# Substitutions in a minibinder against an Aliiglaciecola histidine phosphatase family protein

Target sequence: MIKLIFAALILLPINGYCYDLYLIRHFEKLSGGTDPGLTQQGQVRANALADYLLSKNIQHIYSTKYHRTKQTAQPFAQASGLEIQFYSPKQLATFAETIQSLQRNVLIVGHSNTTPSLVSLLGGASKKIDESEYGELFILQISEDKVETNSVMIPSK

Starting binder, 83 residues: MSKKEIVEEYKKEAKEIFEEGEKDIKAYPKKERIYVLLYVEYEINDLKHDLKHNGVPKKDPEFKEFLKDVEKLYKKLIKKAKQ

Structure prediction before any mutation:
């Protein structure tokens, strides 16, 4: 019984795995104060992100521990029933290794500095995000052979 | 609040950001130090933006005072990151 089950597990094919990573800077934030949350426009964009992501078979949501990043992820977390897990924006190399070993469709919400760094660490083609730029969702399509980088603009209306 | 009082609150916040960065440099593997430094820079740039928005623009002596403080803190943090 046990030996037969073990042999059956060994015979399962190991195929090239494909998965998609969704990375985005938090949306429009309020000015001033400690740890400001999203503006009304930022909240509209967060709702639009949720609508976009519901068909993408996302299995995990990662965010830093700021109000603006959590609030960017929250509408999708609510709509999908997924919990928001946290990562440190100061340990990006370790986090990238975790994501690569997970090999699942995930949403990662970060900041204008950390999001391009993670895109690069994960093998994508990164670009700078200016502090006035919001809404660009980076999509890394990952296979054993390559990482393809695309993006879409999440609407503010 | 006066411009001087606003800047003193931002200097305090900047000091806390750099102190946390020093703790992270000590606690995390060497490969993470560049990402600690980049994140401290992000936090400080956010403070600069908020100072301008709260009535202390770049031309003001109070803003320049903030920059001098931050420069000293950067030098200390970078030195620690190289150890």
């Amino acid at each position: 019984m046990i030996k037969l089950i073990f042999a059956a597990l060994i015979l399962l094919p190991i195929n090239g795995y494909c998965y998609d990573l969704y990375l985005i800077r938090h949306f429009e934030k309020l000015s001033g104060g400690t740890d400001p949350g999203l503006t009304q426009q930022g909240q509209v964009r967060a709702n639009a992100l949720a609508d976009y992501l519901l068909s993408k078979n996302i299995q995990h949501i990662y965010s830093t521990k700021y109000h603006r990043t959590k609030q960017t992820a929250q509408p999708f977390a609510q709509a999908s029933g997924l919990e928001i897990q946290f990562y440190s924006p100061k340990q990006l190399a370790t986090f990238a290794e975790t994501i690569q070993s997970l090999q699942r469709n995930v949403l990662i919400v970060g900041h204008s500095n950390t999001t391009p760094s993670l895109v690069s660490l994960l093998g994508g083609a990164s670009k700078k995000i200016d502090e006035s730029e919001y809404g660009e969702l980076f999509i890394l399509q990952i296979s054993e052979d390559k990482v393809e980088t695309n993006s879409v603009m999440i609407p503010s209306k | 609040m006066s411009k001087k009082e606003i800047v003193e609150e931002y200097k305090k916040e900047a000091k806390e950001i750099f102190e946390e960065g020093e703790k992270d440099i000590k606690a995390y593997p060497k490969k993470e130090r560049i990402y600690v430094l980049l994140y401290v820079e992000y936090e400080i740039n956010d403070l600069k933006h908020d100072l301008k928005h709260n009535g202390v623009p770049k031309k003001d002596p109070e803003f320049k005072e903030f920059l001098k403080d931050v420069e000293k803190l950067y030098k200390k943090l970078i030195k620690k990151a190289k150890q």

The site on this histidine phosphatase family protein spans loop residues, including Lys29, Ser31, Tyr66, Pro89 to Gln91, His111 and Ser112, and helical ones, including Arg68, Leu92 to Thr94, Glu97 and Asn113. The binder meets it mainly with helix 2.

Structures and effects on binding are all computed here, not measured. Each mutant is made from, and compared with, the baseline: the best design so far.

## Tyr39→Gly

Q: How does Tyr39→Gly, in binder helix 2, fare?

A: It scores far below the baseline. Tyr39 hydrogen-bonds to target Tyr66 and packs against that residue, Pro89, Lys90, His111 and Thr114. The mutant has no reliable pose, probably because glycine leaves this space empty and favors helices poorly.

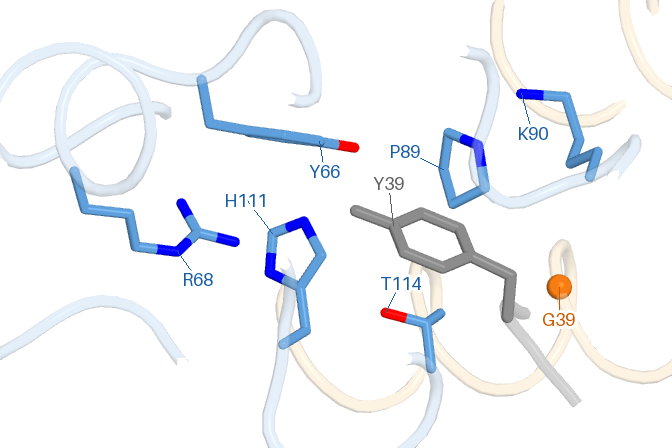
Tyr39→Gly near target Tyr66, Pro89 and His111, with the old side chain gray, the new orange and target residues blue. The close-ups each come from a single predicted structure, whose polar contacts are dashed; the text follows the consensus of the predictions, so the two can differ.

## Tyr35→Val

Q: What does Tyr35→Val do, one turn earlier?

A: It is predicted to destabilize the complex greatly. Tyr35 lies against target Leu92, Ala93 and Leu121. Valine is hydrophobic but likely too short to cover this patch, and the binder's placement becomes uncertain.

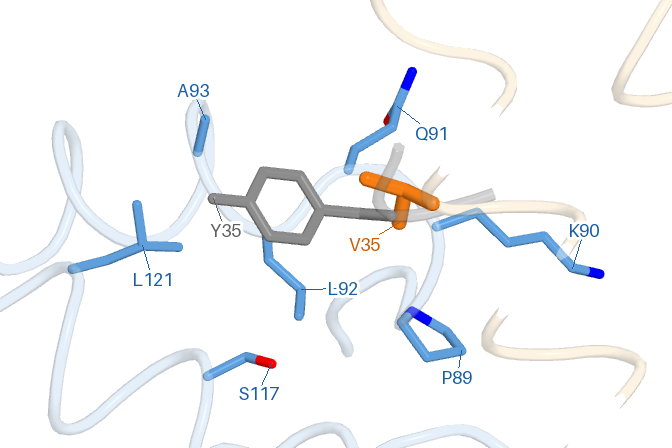
Tyr35→Val beside target Leu92, Ala93 and Leu121.

## Glu32→Arg, Tyr35→Ala, Asp50→Tyr

Q: What follows from Glu32→Arg, Tyr35→Ala and Asp50→Tyr, all in helix 2?

A: The mutant badly underperforms in silico, with no dependable pose. Glu32 hydrogen-bonds to the target backbone from Leu92 to Thr94, a role ill suited to arginine. Tyr35 loses its ring, and Asp50 the charge that pairs with target Lys29. Any of these could be responsible.

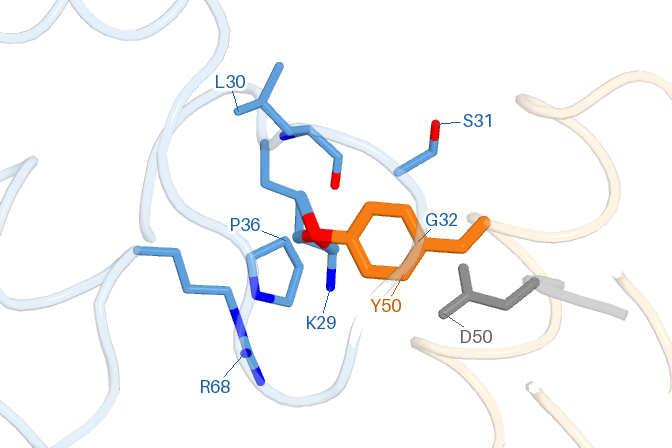
Asp50→Tyr near target Lys29, Ser31 and Gly32.

## Lys31→His

Q: How does Lys31→His, early in helix 2, compare?

A: It is a poorer predicted binder. Lys31 rests on target Ala93 and forms a salt bridge with Glu97. Histidine, shorter and mostly neutral, probably cannot sustain that pairing, though the pose is too uncertain to tell.

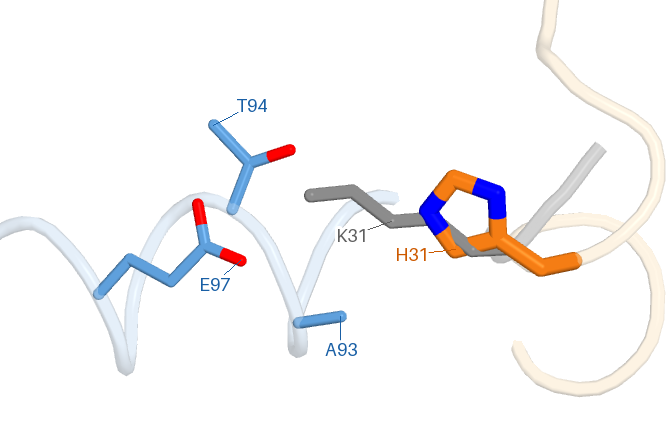
Lys31→His beside target Ala93, Thr94 and Glu97.

## Glu20→Ala, Lys31→Tyr, Leu38→Met

Q: What about Glu20→Ala in helix 1, with Lys31→Tyr and Leu38→Met?

A: A much weaker binder is expected, and its position is unresolved. Glu20 only grazes target Lys90, and Leu38 bonds to target Asn113 through backbone, which methionine also has. Losing the Lys31 charge is a plausible cause, though not isolated here.

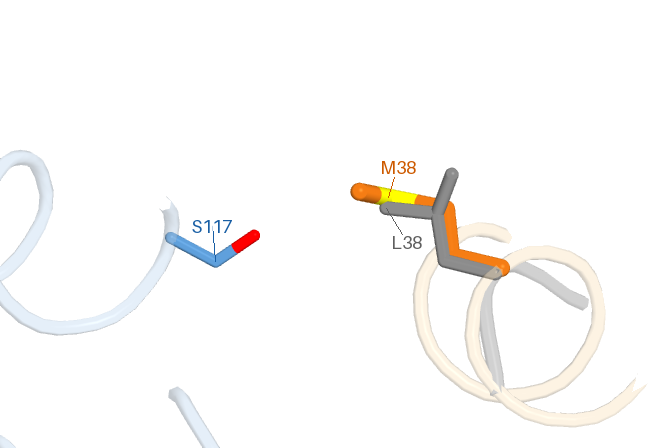
Leu38→Met near target Ser117, overlaid on the baseline pose.

## Asp24→Leu, Tyr28→Lys, Tyr35→Ile

Q: How does the binder respond to Asp24→Leu, Tyr28→Lys and Tyr35→Ile?

A: It falls far below the baseline and docks unreliably. Asp24, in helix 1, forms a salt bridge with target Lys90, while loop residue Tyr28 packs on target Lys90 and Gln91. The substitutions remove an acid and add a base near that lysine, and again take away ring 35, so the causes are entangled.

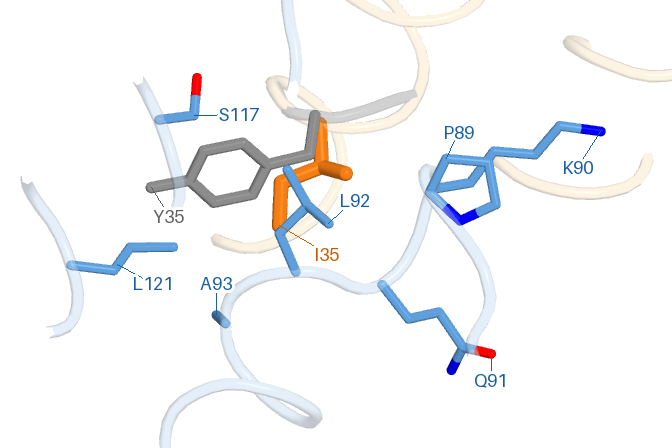
Tyr35→Ile near target Leu92, Ala93 and Leu121, overlaid on the baseline pose.

## Pro29→Asn, Lys31→Glu, Leu38→Thr

Q: What comes of Pro29→Asn in the loop, plus Lys31→Glu and Leu38→Thr?

A: Severe destabilization is predicted, and no clear pose emerges. Pro29 merely brushes target Gln91, but Glu31 would put an acid opposite target Glu97, likely turning attraction into repulsion. Threonine at 38 may also weaken the helix.

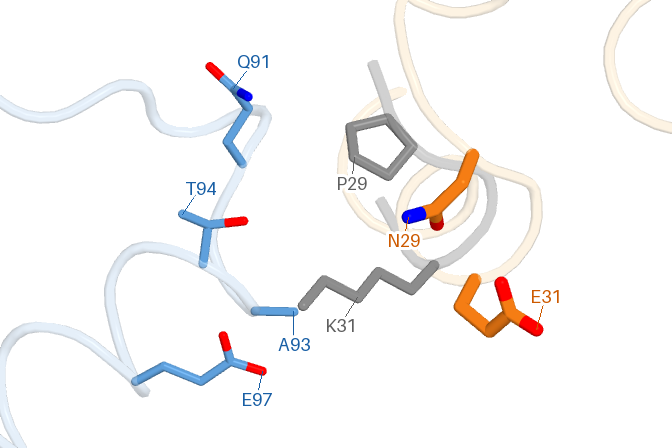
Lys31→Glu and Pro29→Asn near target Gln91 and Glu97, overlaid on the baseline pose.

## Asp24→Met, Tyr39→Ser, His53→Leu

Q: Where do Asp24→Met, Tyr39→Ser and His53→Leu leave the design?

A: It is a far poorer predicted binder, with an uncertain placement. Serine keeps a hydroxyl at 39 but, like glycine, lacks the ring's packing surface. Methionine cannot form the salt bridge to target Lys90, and His53, which lies on target Ser31, changes too, so blame cannot be divided.

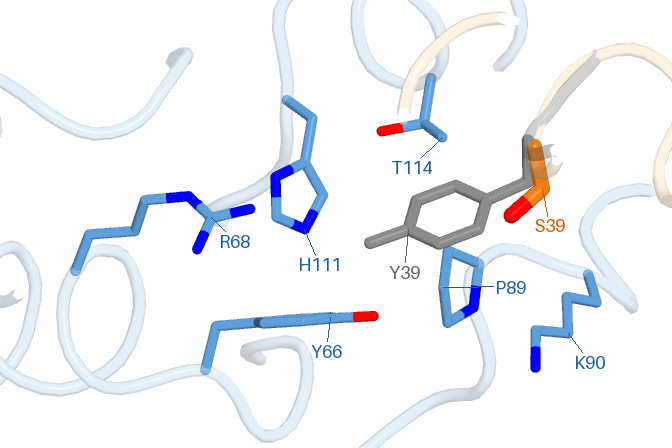
Tyr39→Ser near target Tyr66, Pro89 and His111, overlaid on the baseline pose.

## Pro29→Leu, Glu32→Val, Leu38→Val

Q: What is the effect of Pro29→Leu, Glu32→Val and Leu38→Val?

A: The mutant underperforms heavily in silico and finds no settled pose. Valine's side chain cannot accept the hydrogen bonds that Glu32 takes from target Leu92 to Thr94. That may be enough, although the loop and helix substitutions could contribute.

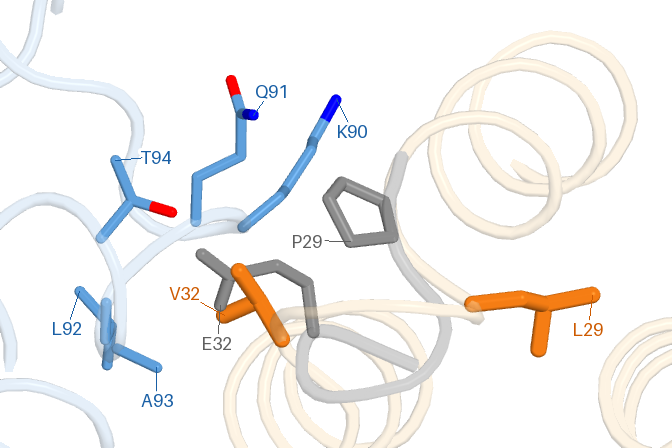
Glu32→Val and Pro29→Leu near target Gln91 to Thr94, overlaid on the baseline pose.

## Asp24→Lys, Tyr28→Trp, Tyr42→Asp

Q: How do Asp24→Lys, Tyr28→Trp and Tyr42→Asp fare together?

A: They score far below the baseline, without a trustworthy pose. Lys24 would face the like charge of target Lys90, and Trp28 adds bulk nearby. Tyr42, in helix 2, hydrogen-bonds to target His26, Arg68 and His111, and aspartate has much less reach. This mutant cannot separate the effects.

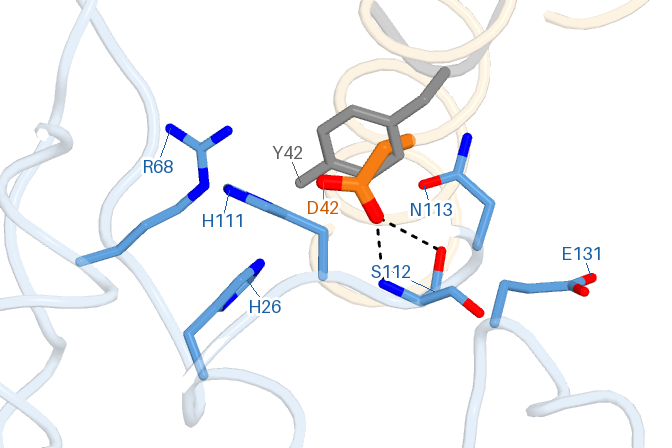
Tyr42→Asp near target His26, Arg68, His111 and Ser112.

## Glu20→Ala, Glu32→Arg, Tyr39→Phe

Q: What happens with Glu20→Ala, Glu32→Arg and Tyr39→Phe?

A: Binding is expected to be much weaker, and the docking is uncertain. Phenylalanine keeps the ring at 39, dropping only the hydroxyl that can bond to target Tyr66. The charge reversal at 32 is chemically harsher and is the likelier cause.

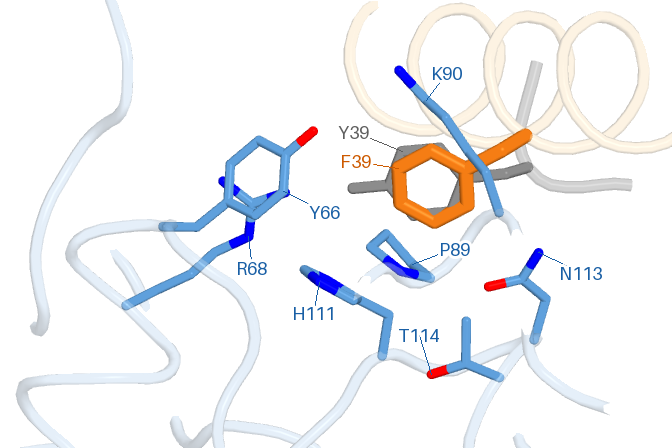
Tyr39→Phe among target Tyr66, Pro89, Lys90 and His111.

## Glu32→Asp, Glu43→Tyr, Asp46→Trp

Q: How does helix 2 take Glu32→Asp, Glu43→Tyr and Asp46→Trp?

A: The complex is predicted to be strongly destabilized, with no firm pose. The acid at 32 is shortened, while bulky rings replace Glu43, which bonds to target Tyr66, and Asp46, which pairs with target Lys29. Lost polar contacts or crowding could each explain it.

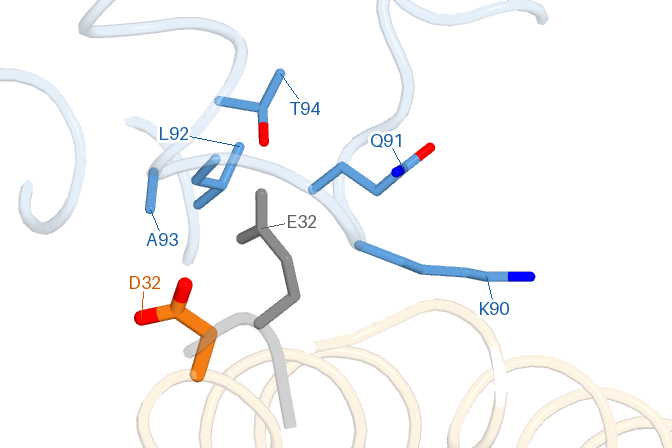
Glu32→Asp near target Leu92 to Thr94, overlaid on the baseline pose.

## Glu43→Leu

Q: What does Glu43→Leu do alone?

A: It scores about level with the baseline and is not kept. The hydrogen bond to target Tyr66 gives way to a glancing touch, suggesting that this bond contributes little.

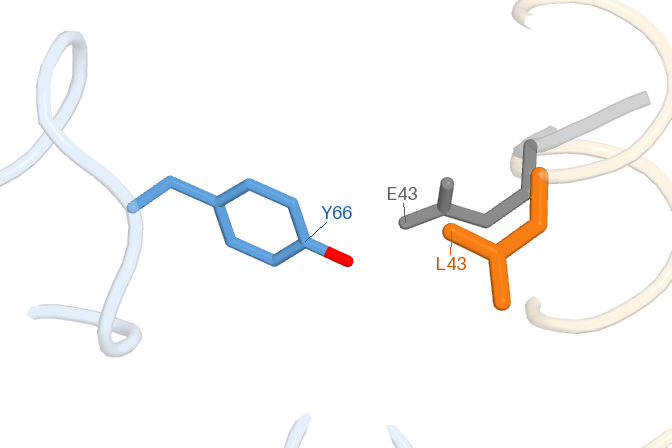
Glu43→Leu beside target Tyr66.

## Glu20→Tyr, Leu38→Asp, Glu43→Gln

Q: And Glu20→Tyr with Leu38→Asp and Glu43→Gln?

A: This is a much poorer predicted binder, with no reliable placement. Position 43 tolerates leucine, so suspicion falls elsewhere. Aspartate at 38 may unsettle the helix where its backbone meets target Asn113, but added bulk at 20, near target Lys90, cannot be excluded.

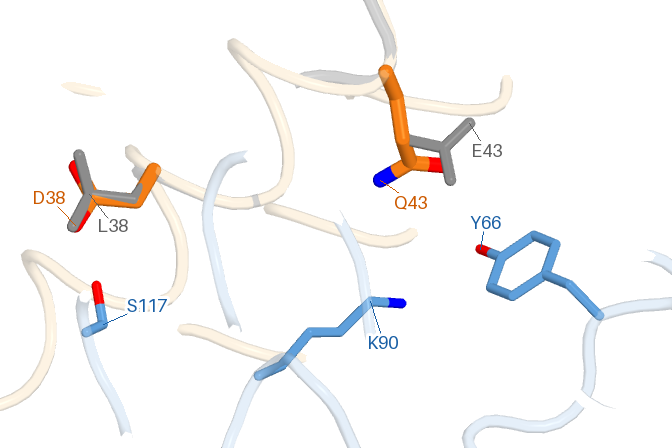
Glu43→Gln and Leu38→Asp near target Tyr66, Lys90 and Ser117, overlaid on the baseline pose.

## Tyr28→Leu, Tyr39→Phe, Tyr42→Asp

Q: What results from Tyr28→Leu, Tyr39→Phe and Tyr42→Asp?

A: The mutant far outperforms the baseline in silico and replaces it. Leu28 still packs on target Lys90 and Gln91. Phe39 loses the hydrogen bond to target Tyr66 but keeps most of the ring's packing.

Asp42 trades the tyrosine's bonds for hydrogen bonds to target Ser112 and the backbone of Ser112 and Asn113, despite the like charge of target Glu131 nearby. Binder Asp46 switches its salt bridge from target Lys29 to Arg68.

A smaller residue at 42 may let the helix seat better, but no substitution earns the credit alone. Phe39 and Asp42 each appear in earlier low-scoring mutants, so a combination's result is no verdict on its parts.

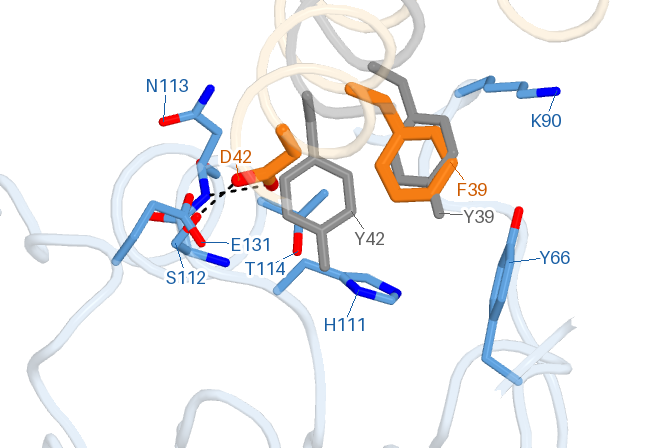
Tyr42→Asp and Tyr39→Phe near target Tyr66, His111, Ser112, Asn113 and Glu131.

## Glu32→Asp, Asp42→Asn, Asn54→Phe

Q: How do Glu32→Asp, Asp42→Asn and Asn54→Phe compare with this baseline?

A: They are expected to make a far weaker binder. Asp32 keeps its hydrogen bonds but stops packing on target Ala93. Asn42 still bonds to target Ser112 but loses the backbone bonds. Phe54 gains packing on target Ser31 and Gly32, so gains and losses are mixed.

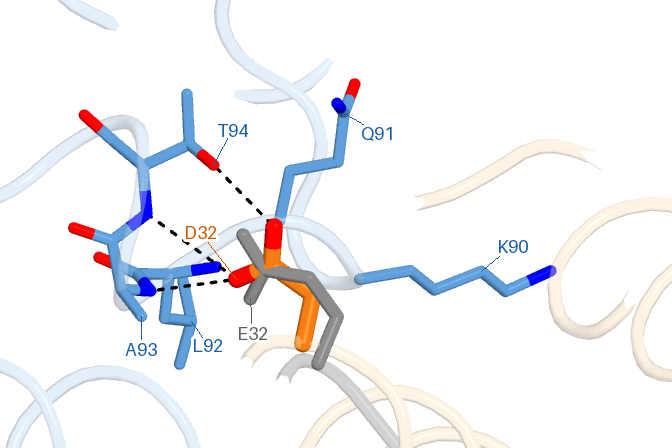
Glu32→Asp beside target Gln91 to Thr94.

## Asn54→Phe

Q: What does Asn54→Phe, late in helix 2, do by itself?

A: It is predicted to stabilize the complex and joins the baseline. Asn54 has no lasting target contact, whereas phenylalanine lies against target Ser31 and Gly32. These small residues probably leave a surface that a flat ring can cover, outweighing the loss of the bond from Asp42 to the target Asn113 backbone.

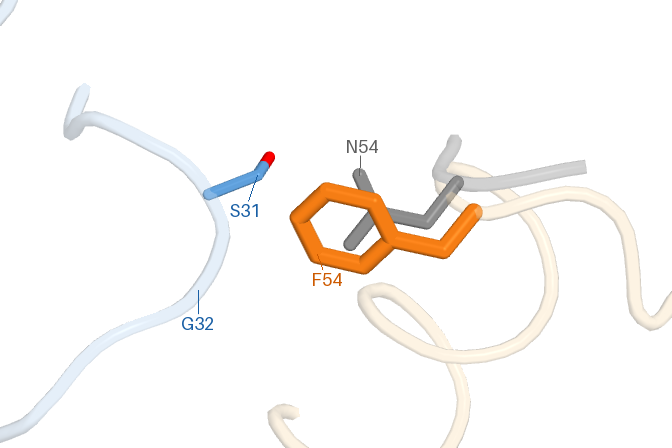
Asn54→Phe beside target Ser31 and Gly32.

## Ile25→Val, Asp42→Asn, His49→Gly

Q: What follows from Ile25→Val, Asp42→Asn and His49→Gly?

A: Predicted binding is essentially unchanged, and the baseline stays. Positions 25 and 49 make no sustained target contact before or after. Asn42 keeps the bond to target Ser112, adds one to its backbone and removes the like charge near target Glu131. Position 42 therefore seems not to need a charge.

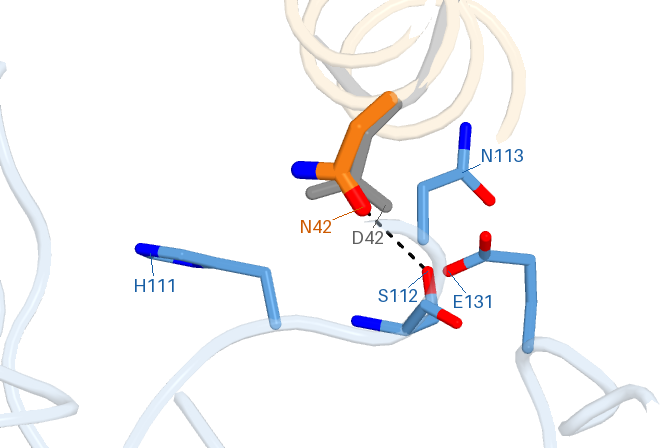
Asp42→Asn near target Ser112, Asn113 and Glu131.

## Glu32→Asp

Q: How does Glu32→Asp fare on its own?

A: It scores far below the baseline. Asp32 still bonds to target Thr94 and the Ala93 backbone, but loses the backbone bonds to Leu92 and Thr94 and the packing on Ala93. The charge is unchanged, so glutamate's extra methylene probably supplies essential reach. This substitution could also account for the poor score of its combination with Asn42 and Phe54.

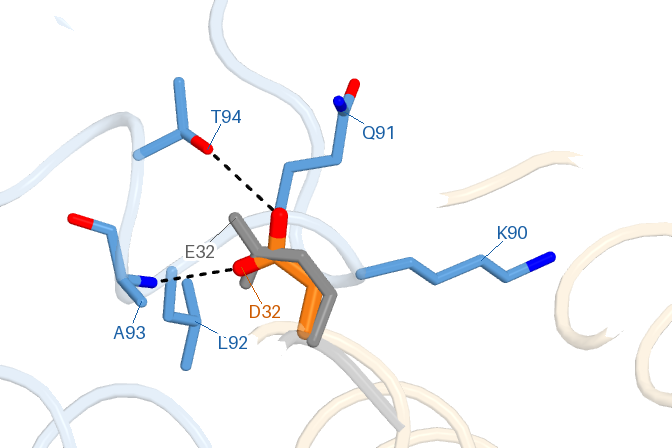
Glu32→Asp near target Leu92, Ala93 and Thr94.

## What this target wants

The best design carries Tyr28→Leu, Tyr39→Phe, Tyr42→Asp and Asn54→Phe. It is a far better predicted binder than the start, with a confidently modelled interface.

Final sequence: MSKKEIVEEYKKEAKEIFEEGEKDIKALPKKERIYVLLFVEDEINDLKHDLKHFGVPKKDPEFKEFLKDVEKLYKKLIKKAKQ

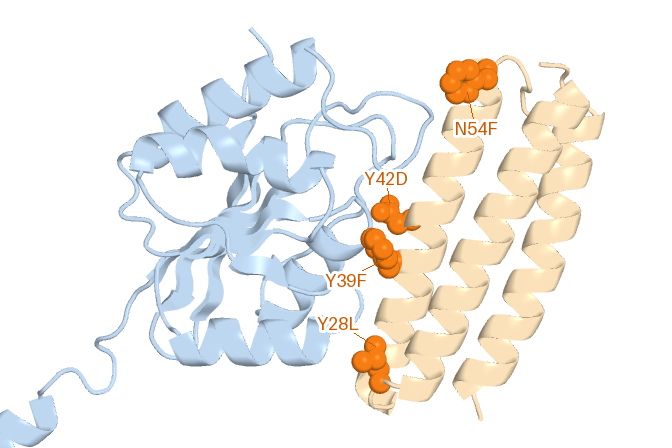
The final complex, with the target pale blue, the binder pale orange and side chains that differ from the start as orange spheres.

The predictions favor a helix anchored by binder Glu32 against target Leu92 to Thr94, with Lys31 paired to target Glu97. They favor aromatic rings at binder 35, over target Leu92, Ala93 and Leu121; at 39, between target Tyr66, Pro89 and His111, where no hydroxyl is needed; and at 54, on target Ser31 and Gly32.

On evidence from combined substitutions only, they also favor a short polar residue at binder 42 for target Ser112, acids at 24 and 46 for target Lys90 and Arg68, and leucine at 28 and 38. Position 43 accepts glutamate or leucine.

The changes they disfavor most clearly are shortening Glu32, replacing ring 35 or 39 with a small side chain, and giving up the positive charge at 31.